The target is a DUF4426 domain-containing protein from Spongiibacteraceae.

Target sequence: MFRKLLFLVALAFGNLAVAQPDTTKVFGDYDVHYSVLNSTFISPTVAQTYGIVRGKDRALINIAVRQRLERGETRAKKSMVSGSSSDLIHSAPLNFTEIVEQDAIYYIAELRFNNKELRTFTISIQPDANIAPYTLKFNKTLYFN

Starting minibinder sequence: EVEAILKRLSEEIKAGSLAAYIPLFMLVLQSNLTKEEFRKYFADFPKEDRKALERLYEQAVRDR

Backbone model:
Amino acid sequence: MFRKLLFLVALAFGNLAVAQPDTTKVFGDYDVHYSVLNSTFISPTVAQTYGIVRGKDRALINIAVRQRLERGETRAKKSMVSGSSSDLIHSAPLNFTEIVEQDAIYYIAELRFNNKELRTFTISIQPDANIAPYTLKFNKTLYFN
Amino acid sequence: EVEAILKRLSEEIKAGSLAAYIPLFMLVLQSNLTKEEFRKYFADFPKEDRKALERLYEQAVRDR
């Protein structure tokens, strides 16, 4: 319990992080953290500031890339991030916006979805121009809120 | 310690941070915070903002 909380704190504020939550994928020296939040979780005031359309059928995907350093330390790594989300029939591009906050870098994109829809996310992450991009692929069932 | 982080995240959201919603969701997901403990730090937010934050709490608890 303490260790999970310390990991969450370190991840959230860019401090030391050693444990991997279920929403993390490791690629070489990089930890890629991902999550999907319904847009209605965002306060109306903040959503208006960022031009986010709140709606029961709209979600935000976030991607955060952390480079593993010596002694268990990590740092945020500016990366090229692109991708798409799909159901069984249609695929739509995700338009990521970079948000930098102290020792954190987040890539956030909006998407629309249908209630109880299983969405497949295919995300390309390139932390270093001299290496081939990594592919993160995951599924999530999305619900109206 | 969880409450200290929650207080800090509440302040960041009040200041207009979008990014702070990500660690807020993760904090609820990976802790045993109760709804009462969570609400305490958002009590002075506008009503519609409080409703949005309660939706976040409820979903994070469902995902535990």

All structures, and all gains, losses and neutral effects described here, are computed rather than measured.

The first mutant combines Y21→L and M26→L in binder helix 2 with L56→Y in helix 4. Y21 lies against target F41, I42 and V46 and hydrogen-bonds to S43, while M26 grazes target T23 and L56 rests on target F41. In this variant, the binder's predicted hold on the target is much weaker, and the starting design remains the current lead. No reliable bound structure emerges. Losing the tyrosine's ring and hydroxyl is a plausible cause, although the replacements cannot be separated.

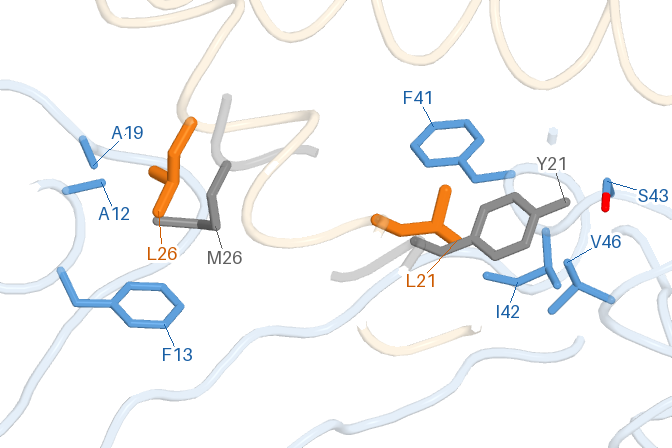
Y21→L and M26→L near target F13, F41, I42, S43 and V46, with old side chains gray, new ones orange and target residues blue. Each close-up shows one of several predicted models, with close polar atoms joined by dashes; the text goes by what most predictions agree on, which may be fewer bonds.

N32→G alters a binder loop residue with no lasting target contact. The variant's affinity is estimated to be close to that of the current lead, and it is not adopted. Glycine makes no stable contact either, and the loss of packing between binder F25 and target F41 appears to cost little.

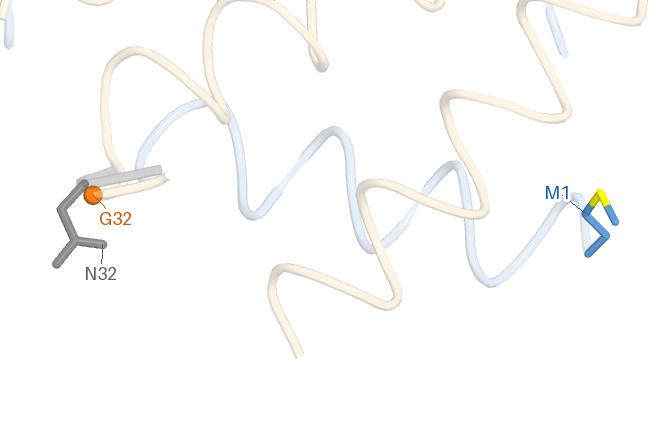
N32→G, shown with target M1.

F45→M replaces another binder loop residue that does not engage the target. The predicted outcome is a gain in binding, and this mutant becomes the current lead. M45 also lacks a steady partner on the target, so the contacts do not explain the gain.

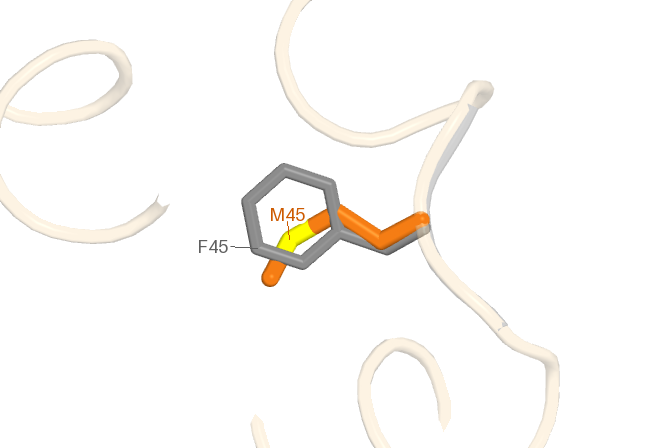
F45→M, with no target residue near enough to draw.

G16→M in a loop, I22→W in helix 2 and L53→Y in helix 4 are made together. I22 sits against target N62, whereas G16 only brushes target V46 and Y50, and L53 target F41. The computed effect on binding is strongly negative, and the mutant is dropped. It cannot be placed on the target with confidence. All three side chains grow, which suggests crowding without showing where.

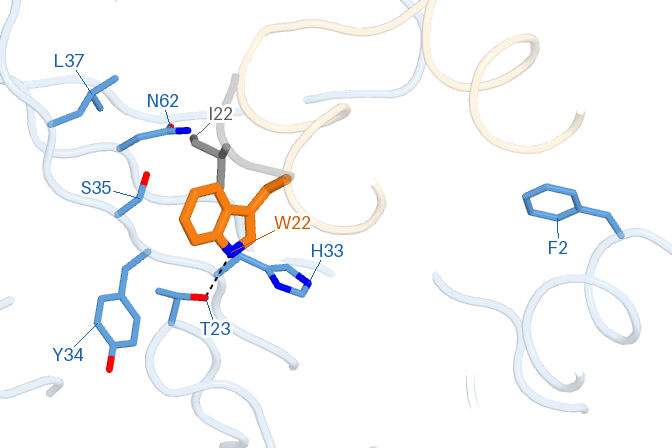
I22→W among target H33, Y34, S35, L37 and N62.

The next mutant carries Y21→E and Q30→H in helix 2 and R55→M in helix 4. Y21 covers target F41, I42 and V46, Q30 touches target F13, and R55 lies on target F41, near the like charge of target R54. Incorporating these replacements is expected to reduce affinity sharply, so none is kept. No dependable binding mode is found. A carboxylate is probably ill suited to the nonpolar surface beneath Y21, though the other changes may contribute.

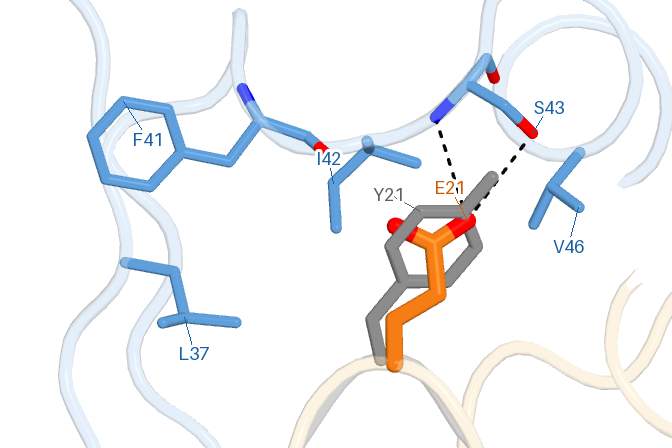
Y21→E beside target L37, F41, I42, S43 and V46.

L18→K changes a helix 2 leucine nestled among target I42, V46, Y50, I52 and I108. In this variant, the binder's modelled hold is far weaker, and leucine stays. The bound arrangement becomes uncertain, likely because this hydrophobic cluster cannot compensate for burying a charged amine.

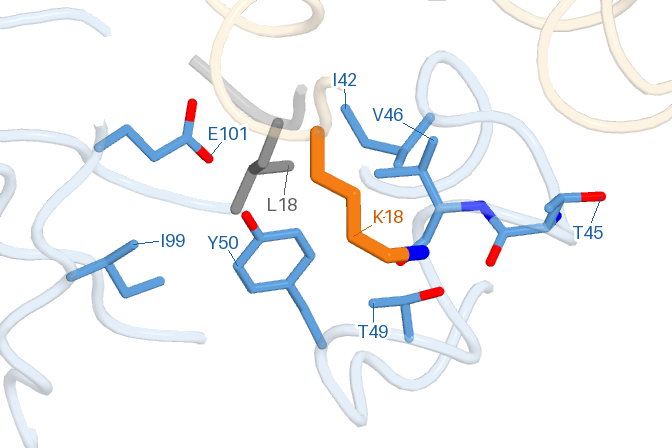
L18→K, laid onto the earlier design's pose, with target I42, V46, Y50, I99 and E101.

Q59→R replaces a helix 4 glutamine that touches target F41 and hydrogen-bonds to target N145. The variant's affinity is estimated to be higher than that of the current lead, so R59 is carried forward with M45. Arginine keeps the F41 contact and bonds to target N38 instead. Its long chain may let it rest on the ring while its tip reaches a better polar partner.

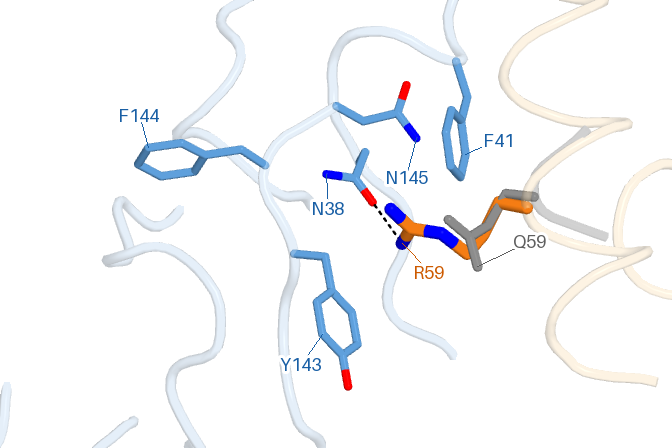
Q59→R with target N38, F41, Y143 and N145.

R39→K exchanges basic residues at a helix 3 position with no persistent target contact. The predicted outcome is no real change in binding, and R39 is retained. Lysine likewise finds no partner, consistent with a charge-preserving swap outside the interface.

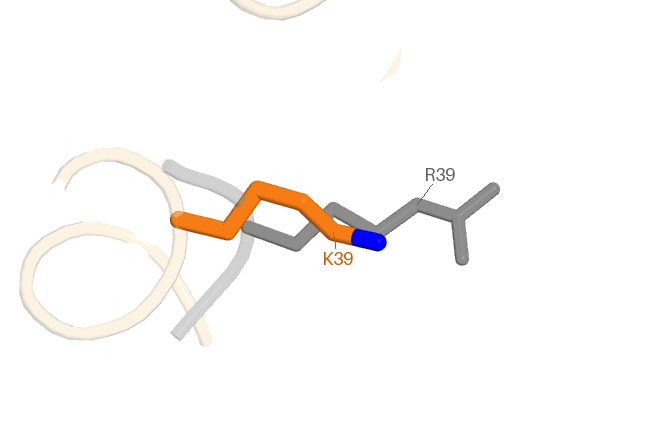
R39→K, with no target residue within drawing range.

L56→M alters a helix 4 residue resting on target F41. The computed effect on binding is negative, and the current lead keeps leucine. Methionine still meets F41, but binder R55 loses its contact with target T40. In this pose, the unbranched side chain may seat helix 4 less well.

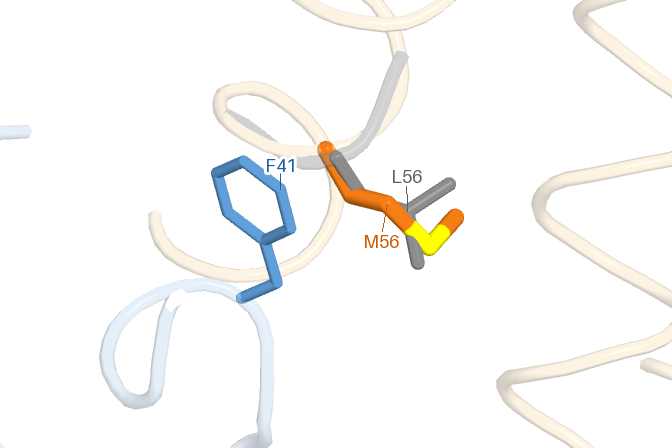
L56→M next to target F41.

A19→I enlarges a helix 2 residue that lies against target Y106 and hydrogen-bonds through its backbone to target E101. Incorporating it is predicted to reduce affinity greatly, and alanine is kept. No trustworthy complex results, suggesting too little room for a branched side chain beside Y106.

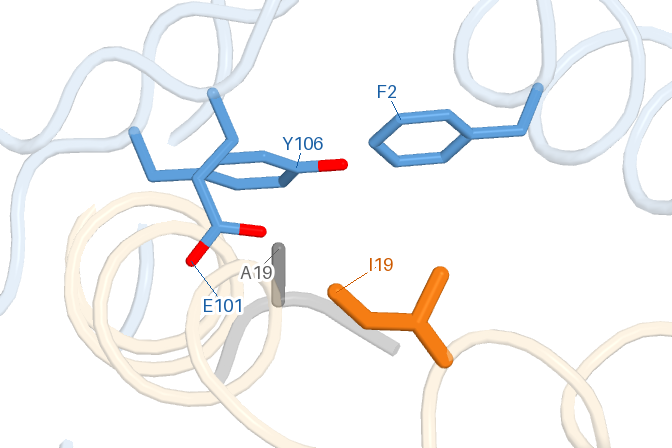
A19→I, superimposed on the earlier design's pose, with target F2, E101 and Y106.

R59→Y replaces the arginine that spans target F41 and N38. In this variant, the binder's predicted hold is much weaker, so R59 stays. Tyrosine keeps the F41 contact but not the N38 hydrogen bond, and binder R55 leaves target T40. New contacts elsewhere, including a salt bridge from binder D63 to target K140, do not compensate. Packing on F41 alone appears insufficient at this position.

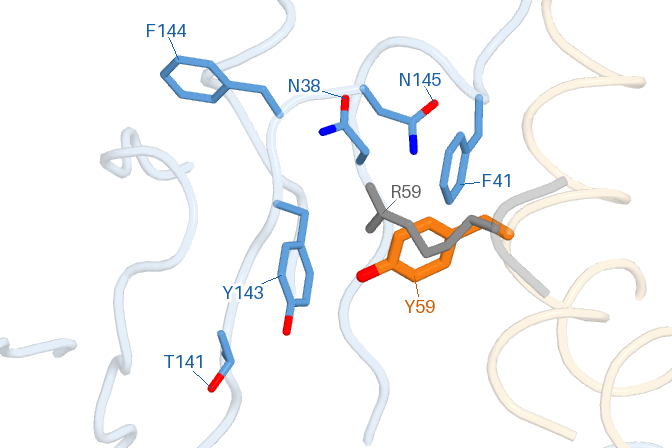
R59→Y with target N38, F41, Y143 and N145.

E12→D in helix 1 is combined with Y21→I and R55→Q. E12 has no steady partner, Y21 engages target F41, I42, S43 and V46, and R55 contacts target T40 and F41 and hydrogen-bonds to N145. The variant's affinity is estimated to be far lower than that of the current lead, which stands. D12 remains unengaged, I21 reaches only I42, and Q55 keeps F41 and a bond to N145. Reduced packing and hydrogen bonding at both 21 and 55 could account for the drop.

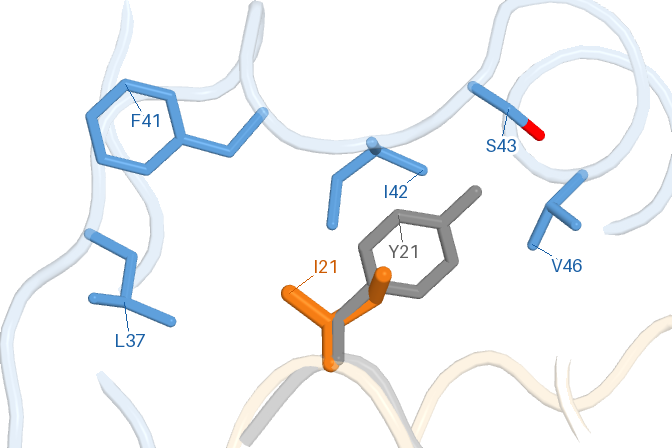
Y21→I beside target L37, F41, I42, S43 and V46.

I13→F changes a helix 1 residue in marginal contact with target V46. The predicted outcome is a large loss of binding, and the mutant is set aside. The new ring finds no stable target contact. Binder E48 gains target P44, but binder F25 and R59 lose target F41 and N38, respectively. The cost may be indirect, with the larger ring disturbing the binder's own helical packing.

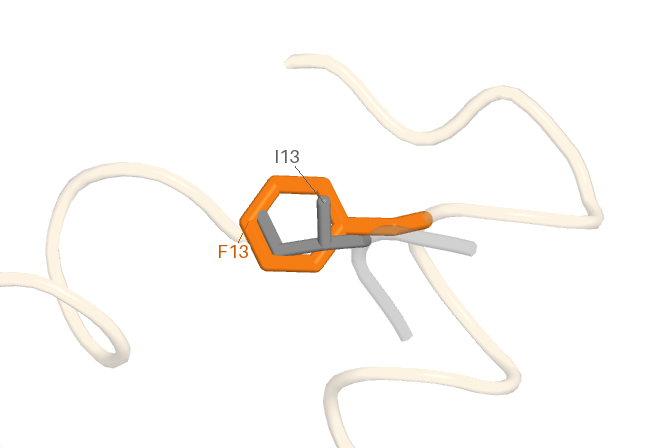
I13→F, with no target residue close enough to show.

I5→L in helix 1 comes with I22→Y and R59→I. I5 touches target V9, I22 target N62 and Y106, and R59 target N38 and F41. The modelled effect on binding is strongly negative, and none is retained. L5 disengages, Y22 lies on target S35, L37 and N62, and I59 meets target F41 and N145 without a hydrogen bond. Extra bulk at 22 or the missing polar tip at 59 may be responsible, but neither is isolated.

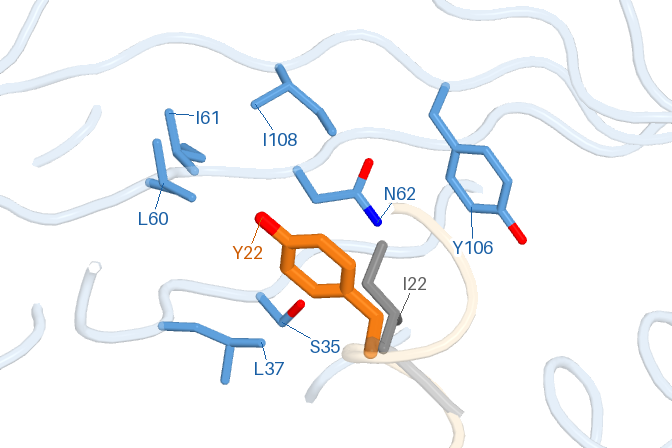
I22→Y among target S35, L37, N62, Y106 and I108.

L56→V shortens the helix 4 side chain lying on target F41. Incorporating it is expected to reduce affinity substantially, so the current lead is unchanged. Valine still reaches F41, and binder D49 gains target P44, but binder I22, F25 and R59 lose target Y106, L37 and N38, respectively. Side-chain shape here seems to influence how both contacting helices sit.

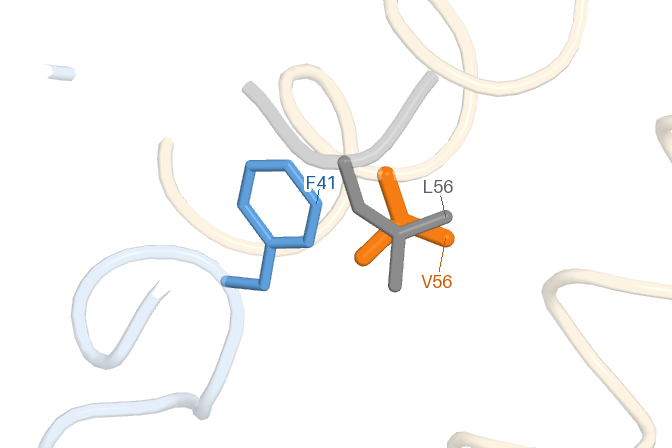
L56→V next to target F41.

R55→Q is now made alone, replacing the arginine that contacts target T40 and F41 and bonds to the side chain and backbone of N145. In this variant, the binder's computed hold is far weaker, and R55 is kept. The binder shifts, Q55 has no lasting target contact, and binder F25 leaves target F41. Arginine's reach and hydrogen-bond donors probably help anchor helix 4.

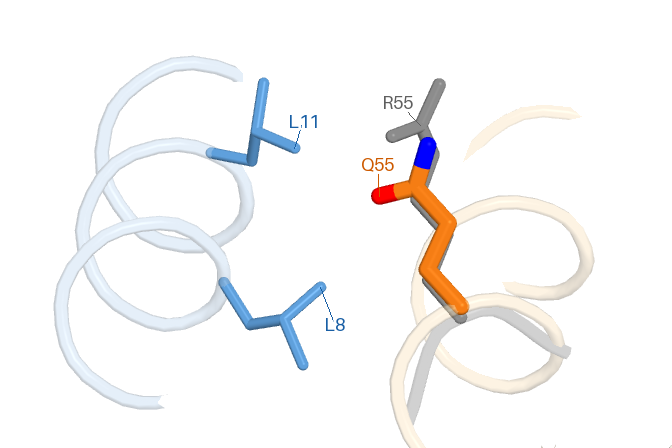
R55→Q, with the old binder laid onto the new pose and target L8 and L11 drawn.

P23→D in helix 2 is combined with N32→D in a loop and L56→M. Neither P23 nor N32 steadily contacts the target, while L56 rests on target F41. The variant's affinity is estimated to be far higher than that of the current lead, and all three replacements are carried forward. D23 forms a salt bridge with target R3, hydrogen-bonds to target Y106 and touches target L6. D32 stays unengaged, and M56 keeps F41.

The binder also repositions: its R8, I22 and F25 gain target F2, I108 and S35, respectively. Meanwhile, L18 leaves target V46, and target S43 loses its contact with binder D49 and its side-chain bond to binder Y21. The new polar interactions make D23 the likeliest contributor, especially as L56→M alone is unfavorable, but no mutant isolates it.

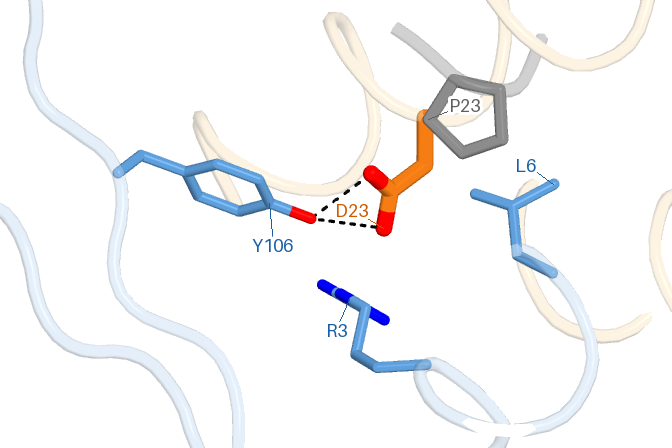
P23→D with target R3, L6 and Y106.

I5→E and Q30→N are joined by A52→G in helix 4. I5 skims target L5 and V9, Q30 touches target A10 and bonds to target T23, and A52 sits on target F41. The predicted outcome is no real change in binding, and the mutant is not adopted. E5 has no steady partner, N30 and G52 make only glancing contacts, and losses elsewhere include the salt bridge from binder E12 to target R3. Gains such as a salt bridge from binder E48 to target R54 may offset these.

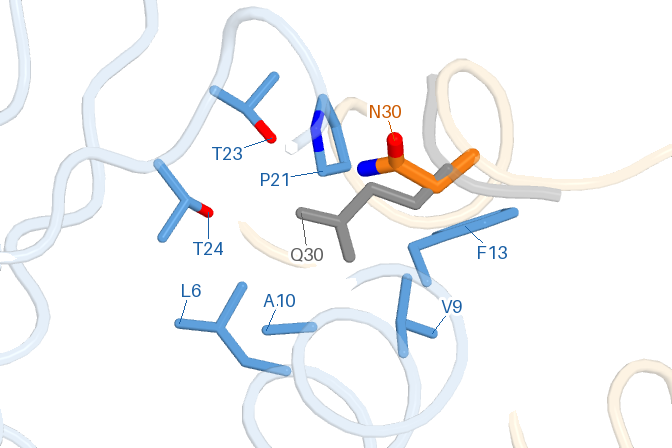
Q30→N near target A10, F13, P21 and T23.

I5→E alone replaces the isoleucine that skims target L5 and V9. The computed effect on binding is neutral, and I5 stays. E5 only brushes target K4. Binder R8 leaves target F2 and approaches the like-charged target R3, and binder D23 leaves target L6. These contacts appear to be peripheral.

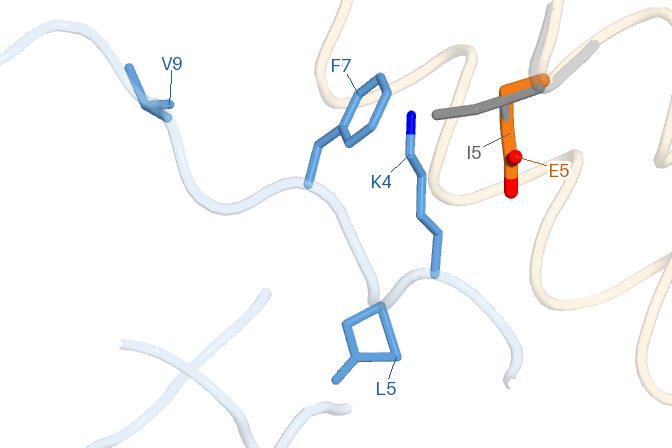
I5→E near target K4, L5, F7 and V9.

The best design overall carries P23→D, N32→D, F45→M, L56→M and Q59→R. It is predicted to bind far better than the starting design, and its interface is modelled with confidence.

Final sequence: EVEAILKRLSEEIKAGSLAAYIDLFMLVLQSDLTKEEFRKYFADMPKEDRKALERMYERAVRDR

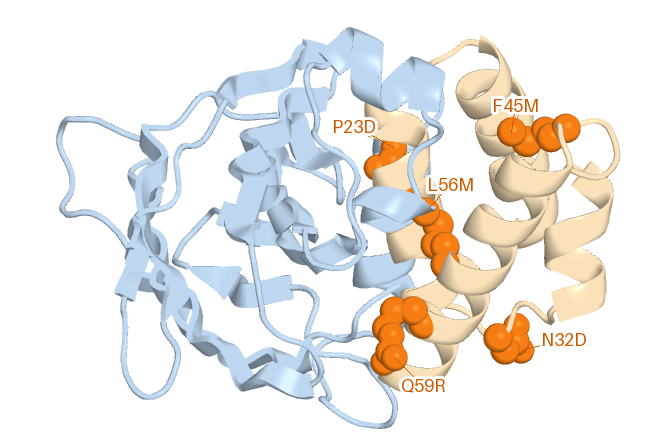
The whole final complex, with the target pale blue, the binder pale orange and side chains that differ from the start as orange spheres.

The predictions favor a binder that presents helices 2 and 4 to a largely hydrophobic surface with polar anchors at its edges. On helix 2, they favor a nonpolar L18 against target I42, Y50, I52 and I108, and a small A19 beside target E101 and Y106. Combined mutants suggest, less directly, a tyrosine at 21 to cover target F41, I42 and V46 and bond to S43, a moderately sized aliphatic residue at 22, and an aspartate at 23 facing target R3 and Y106.

On helix 4, the predictions favor arginines at 55 and 59, the former ending up on target N145 and the latter on target F41 and Y143. Position 56 suits a nonpolar side chain on target F41, either leucine or, alongside D23 and D32, methionine. Away from the interface, methionine is preferred to phenylalanine at binder position 45 for no evident reason, while positions 5, 32 and 39 tolerate the single replacements tried. The predictions disfavor lysine at 18, added bulk at 13 or 19, shorter side chains at 55 or 56, and tyrosine at 59. Every combination that removes Y21 or puts an aromatic ring at 22 is also predicted to bind much more weakly.